# Side-chain choices in a nanobody against a mycobacterial DUF3558 protein

The starting design was a 124-residue nanobody modelled against the strands and adjoining loops of a DUF3558 domain-containing protein from Mycobacterium. All structures and binding effects described here are predictions, not experimental findings.

Target sequence: MATGKDPQQADCTWQNTATEESVSLTISNPGTALNNKLPAPSFPDTSRPGPDGMRYLGGGEVEFAAGNRVNTVQVAVLRLSPDDANAAAVKLAREIAPQVPR

Starting nanobody: DVQLVESGGGLVQAGGSLRLSCAASGFTYIIYKDYWGRQAPGKGREWVSGINSYDGYIAYASSVKGRFTISRDNAKNTLYLQMNNLKPEDTALYYCARKPPGESSSSPDEGMHWGQGTQVTVSS

Residues are numbered sequentially along each chain, not by an antibody scheme. In CDR1, Ile30 and Ile31 lay against target Leu78, and Lys33 paired with target Glu61. Binder Tyr35, Trp47, Ala59 and Ala61 gathered around target Phe43 and Pro44. CDR2 covered target Leu57 to Gly59, while CDR3 serines hydrogen-bonded to target Ser42, Arg55 and Glu63.

Each variant was made from, and compared with, the best design so far, called the reference.

## 1. p.Ile30Arg, p.Tyr57Asn, p.Ser105Tyr

Introducing these mutations was predicted to lower binding. In the reference, Ile30 touched target Leu78, Tyr57 touched target Thr46, and Ser105 hydrogen-bonded to target Ser42, Arg55 and Glu63. The variant could not be placed reliably, and no single mutation could be blamed.

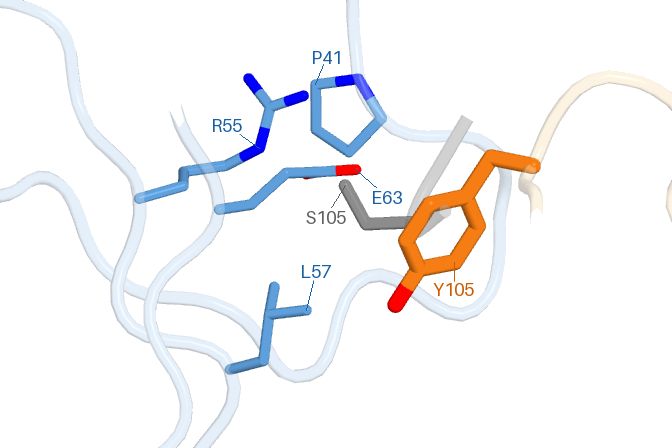
p.Ser105Tyr overlaid on the reference pose, with the old side chain gray, the new one orange, and target Pro41, Arg55, Leu57 and Glu63 blue. Throughout, dashed lines are the polar contacts of just the one model drawn; the description keeps to bonds found in a majority of the models.

## 2. p.Ile31Phe, p.Tyr35Thr, p.Asp55Leu

Once these mutations were introduced, the nanobody became a far weaker predicted binder, with no dependable pose. Leucine could not keep the salt bridge from Asp55 to target Arg48, and the other changes may have disturbed packing on target Leu78 and Pro44.

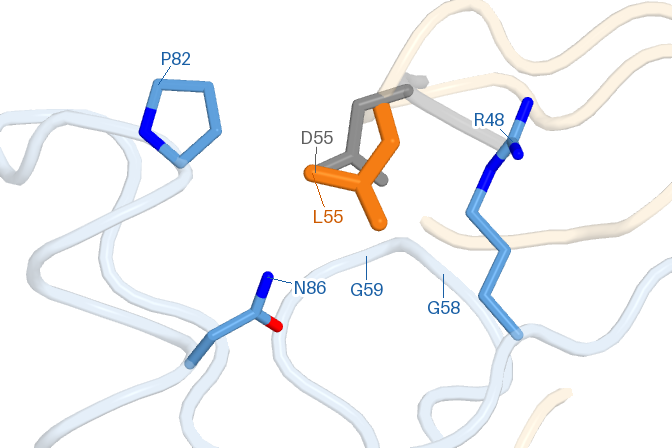
p.Asp55Leu with target Arg48, Gly58, Gly59 and Pro82.

## 3. p.Ser104His

The p.Ser104His variant looked like a worse binder than the reference in the model. Ser104 had hydrogen-bonded to target Glu63. The larger imidazole may not fit where the hydroxyl did, although its placement remained uncertain.

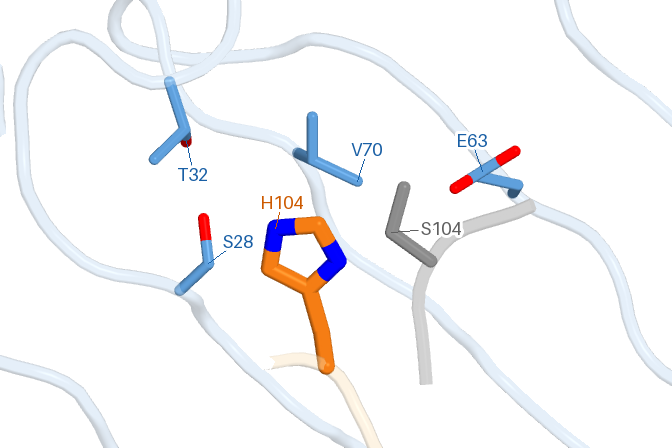
p.Ser104His overlaid on the reference pose, near target Glu63 and Val70.

## 4. p.Asn52Asp

Introducing p.Asn52Asp lowered predicted binding. Asn52 had hydrogen-bonded to the backbone of target Leu57 and rested on Gly58. No trustworthy pose emerged, but aspartate has nearly the same shape, so the lost amide donor or added charge was probably responsible.

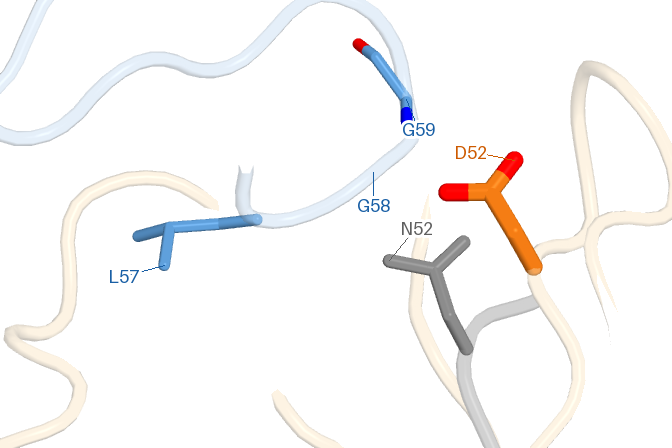
p.Asn52Asp beside target Leu57, Gly58 and Gly59.

## 5. p.Tyr35Met

With p.Tyr35Met, the nanobody became a weaker predicted binder. Tyr35 had packed against target Pro44, whereas the methionine's contacts could not be established. Aromatic rings stack well on proline, and a flexible chain may have been a poor substitute.

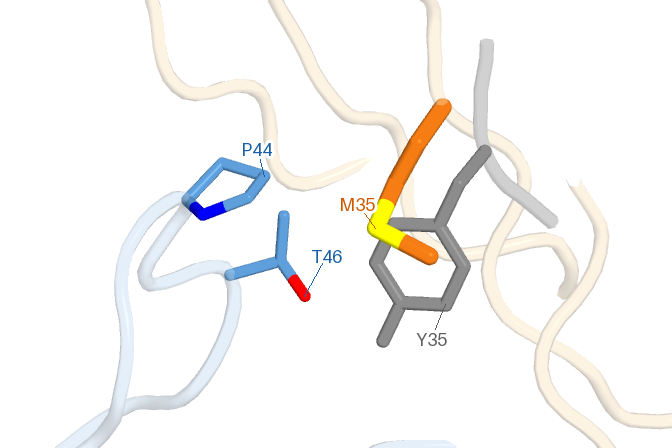
p.Tyr35Met near target Pro44 and Thr46.

## 6. p.Glu103Tyr

The p.Glu103Tyr variant looked like a better binder in the model and became the reference. Both side chains at this CDR3 position only grazed target Leu57 and Glu61, so contacts did not explain the gain. Removing a negative charge near Glu61 may have helped.

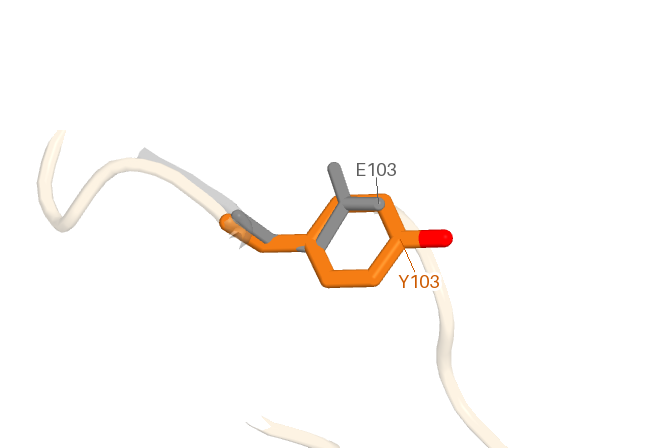
p.Glu103Tyr, with no target residue close enough to draw.

## 7. p.Asp55Gln, p.Tyr103Lys, p.Ser106Tyr

Introducing these mutations was predicted to lower binding. Tyr106 reached target Val70 but gave up the serine's hydrogen bonds to the backbone of target Pro39 and Ala40, and binder Ser104 lost target Glu63. Gln55 bonded to target Gly59 and Asn86, while Lys103 stayed peripheral. The CDR3 losses may have outweighed the gains.

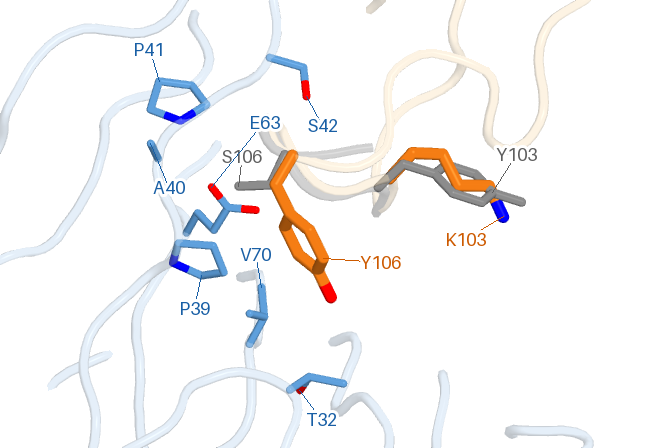
p.Ser106Tyr and p.Tyr103Lys with target Pro39 to Ser42, Glu63 and Val70.

## 8. p.Asn52Tyr

Once p.Asn52Tyr was introduced, predicted binding weakened. The ring lay along target Leu57 to Gly59 and hydrogen-bonded to Glu61, but the bond to the Leu57 backbone disappeared. A compact amide apparently suited this site better than broader contact did.

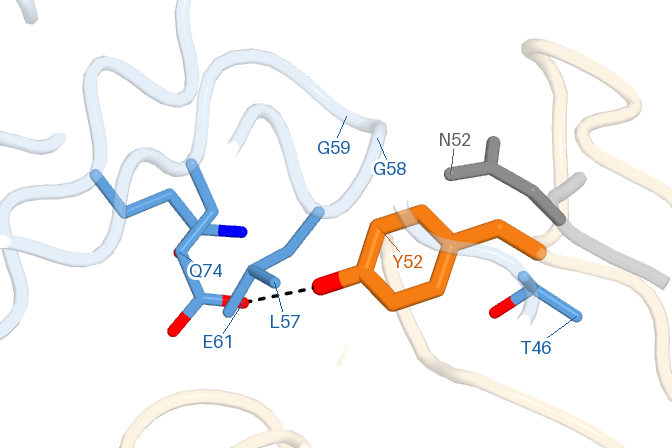
p.Asn52Tyr with target Leu57 to Gly59 and Glu61.

## 9. p.Tyr54Glu, p.Asp55Tyr, p.Gly102Phe

This variant looked like a worse predicted binder than the reference. Glu54 traded packing on target Leu78 for a hydrogen bond to the Gly59 backbone, and Tyr55 made no lasting contact. Phe102 met target Ser24 and Gln74 as binder Pro101 lost Gln74, suggesting that the ring partly displaced an existing contact.

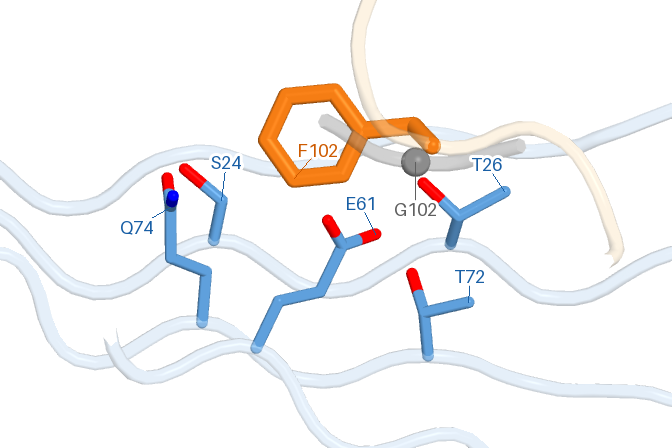
p.Gly102Phe with target Ser24, Glu61 and Gln74.

## 10. p.Ser106Gly

Introducing p.Ser106Gly left predicted binding about the same, and it was not kept. Glycine lost the contacts with target Pro39 and Ala40 but retained the main-chain bond to Ser42. The serine hydroxyl therefore seemed dispensable.

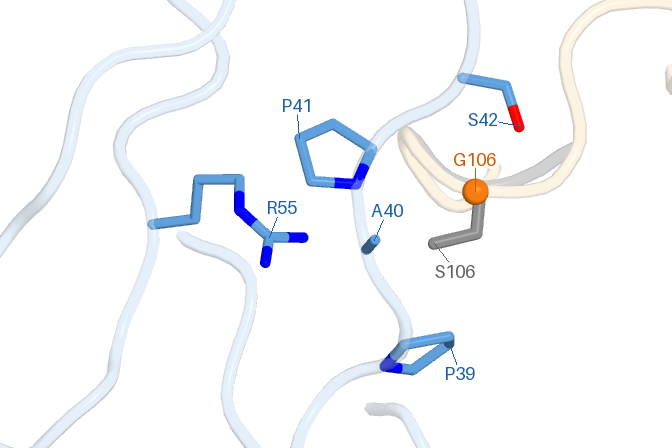
p.Ser106Gly with target Pro39 to Ser42 and Arg55.

## 11. p.Ile30Ser, p.Lys33Arg, p.Pro108Asp

With these mutations, the nanobody became a tighter predicted binder and the new reference. Arg33 kept the salt bridge to target Glu61 and added packing on Leu57, while Asp108 replaced the proline's packing on target Ser42 with hydrogen bonds. Either gain may have offset the losses: Ser30 largely withdrew from target Ala76 and Leu78, and binder Ser106 lost its bonds to target Pro39 and Ala40.

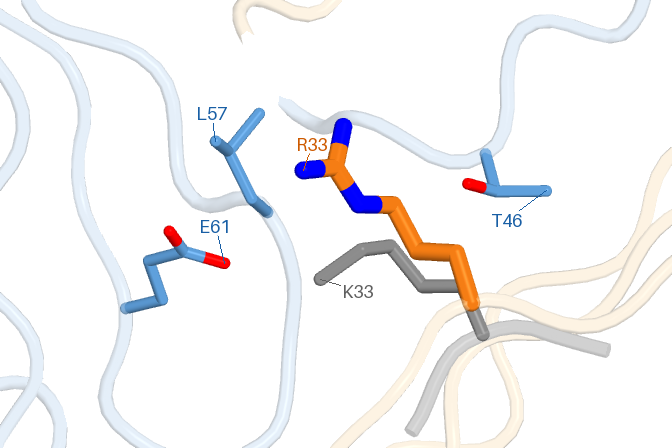
p.Lys33Arg with target Thr46, Leu57 and Glu61.

## 12. p.Tyr54Gly

The p.Tyr54Gly variant looked like neither a better nor a worse binder in the model, so the reference stood. The ring's packing on target Gly59 went, as did the contacts of binder Arg33 with target Leu57 and Glu61. Binder Ile31 gained target Gln74, perhaps compensating.

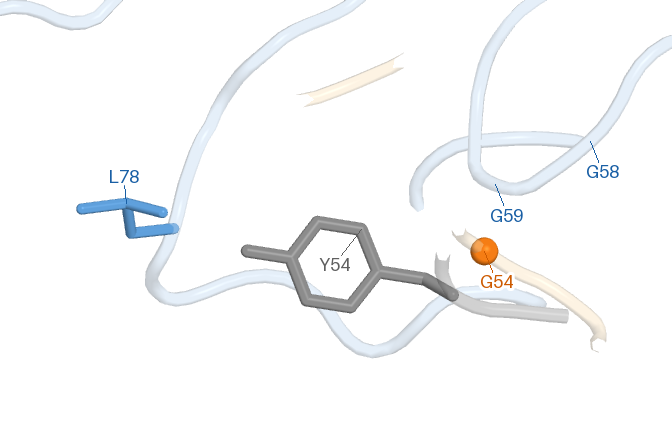
p.Tyr54Gly near target Gly58, Gly59 and Leu78.

## 13. p.Ser30Ile, p.Tyr54Gly, p.Ile58Thr

Introducing these mutations raised predicted binding, and all were carried forward. The restored Ile30 covered target Ala76 and Leu78, while Gly54 and Thr58 made little or no contact. Binder Ile31 gained target Glu61 and Gln74, and Asp55 again paired with target Arg48, although Arg33 left target Leu57. Since p.Tyr54Gly alone had been neutral, hydrophobic packing by Ile30 was a plausible cause, but it was not isolated.

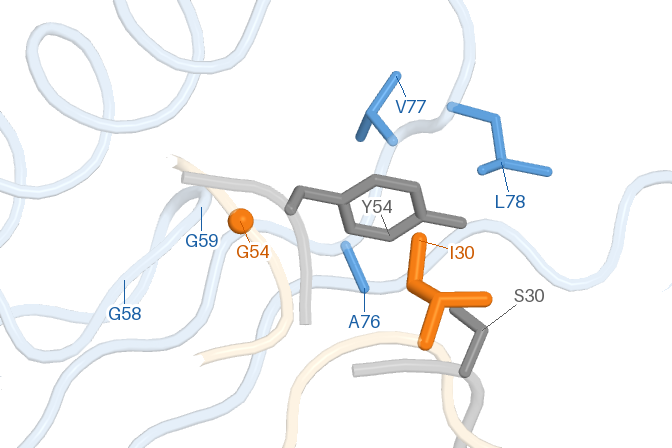
p.Tyr54Gly and p.Ser30Ile with target Gly58, Gly59 and Ala76 to Leu78.

## 14. p.Tyr35Ile, p.Ala59Phe, p.Ser104Ile

Once these mutations were introduced, predicted binding became far weaker, and no reliable pose remained. Tyr35 and Ala59 had both touched target Pro44, where phenylalanine may have been too bulky. Ile104 lacked the hydroxyl that had bonded to target Glu63.

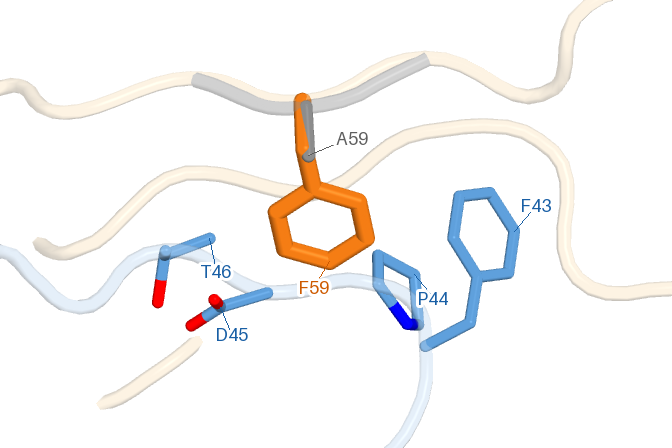
p.Ala59Phe overlaid on the reference pose, beside target Phe43 to Thr46.

## 15. p.Gly54Tyr, p.Pro100Ala, p.Ser105Tyr

This variant looked like a far worse predicted binder than the reference. Tyr54 packed on target Gly59, Leu78 and Pro82, and position 100 still made no steady contact. Tyr105 spread along target Phe43 to Ser47 but forfeited the serine's side-chain bonds to target Arg55 and Glu63, along with its backbone pairing with Ser42. The added surface apparently could not replace that network.

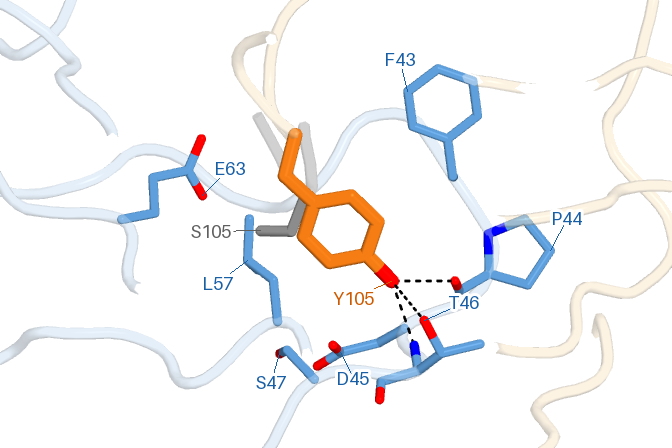
p.Ser105Tyr with target Phe43 to Ser47, Leu57 and Glu63.

## 16. p.Asn52Ser, p.Ser105Tyr, p.Asp108Ser

Introducing these mutations sharply lowered predicted binding. Ser52 lost the asparagine's bond to the backbone of target Thr46, Ser108 only brushed target Ser42, and binder Asp55 lost its salt bridge. Tyr105 kept the backbone pairing with Ser42 this time, but again lacked the side-chain bonds to target Arg55 and Glu63, a likely shared weakness.

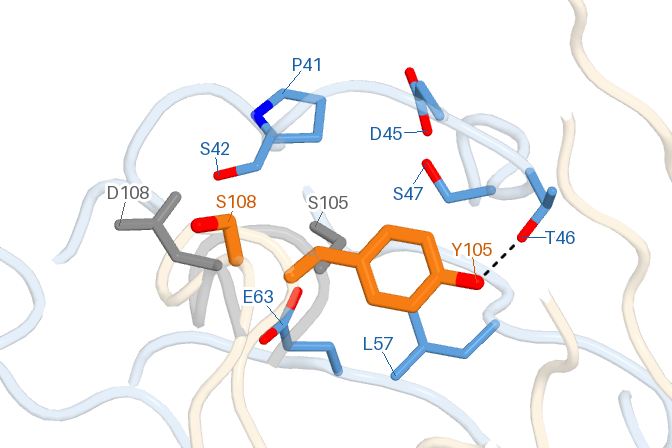
p.Ser105Tyr and p.Asp108Ser with target Pro41, Ser42, Thr46 and Glu63.

## The final design and what the target favors

Variant 13 was the best design. It differed from the start by p.Lys33Arg, p.Tyr54Gly, p.Ile58Thr, p.Glu103Tyr and p.Pro108Asp and was predicted to bind far better, with moderate confidence in its modelled interface.

Final nanobody: DVQLVESGGGLVQAGGSLRLSCAASGFTYIIYRDYWGRQAPGKGREWVSGINSGDGYTAYASSVKGRFTISRDNAKNTLYLQMNNLKPEDTALYYCARKPPGYSSSSDDEGMHWGQGTQVTVSS

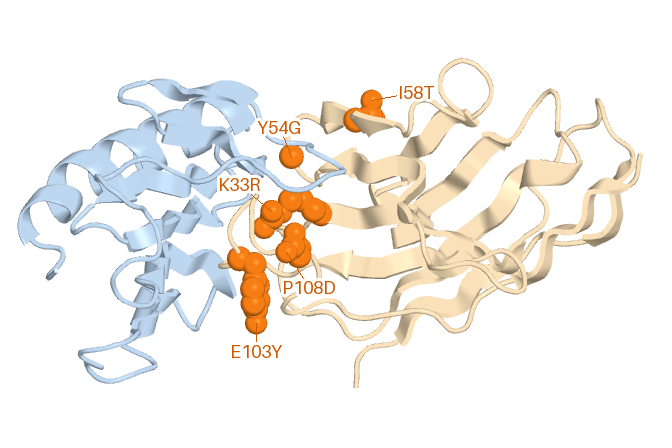
The final complex, with the target pale blue, the binder pale orange and side chains that differ from the start as orange spheres.

The predictions favored small hydroxyl side chains at binder positions 104 and 105, both bonding to target Glu63 and the latter also to Arg55. Around target Phe43 and Pro44, they favored aromatic Tyr35 alongside Trp47 and small Ala59. The best design also set hydrophobic Ile30 and Ile31 against the patch around target Ala76, neutral Asn52 against the target backbone, and charged Arg33, Asp55 and Asp108 against target Glu61, Arg48 and Ser42, respectively. Tyrosine was preferred to glutamate at binder position 103, while positions 54 and 106 tolerated glycine.

The clearest changes to avoid were replacements of binder Tyr35, Asn52 and Ser104, where single mutations lowered predicted binding. Tyrosine at 105 and loss of Asp55 also consistently fared poorly, though only ever in combination. Larger side chains often added contacts, but the predictions generally favored the compact, hydrogen-bonding residues they replaced.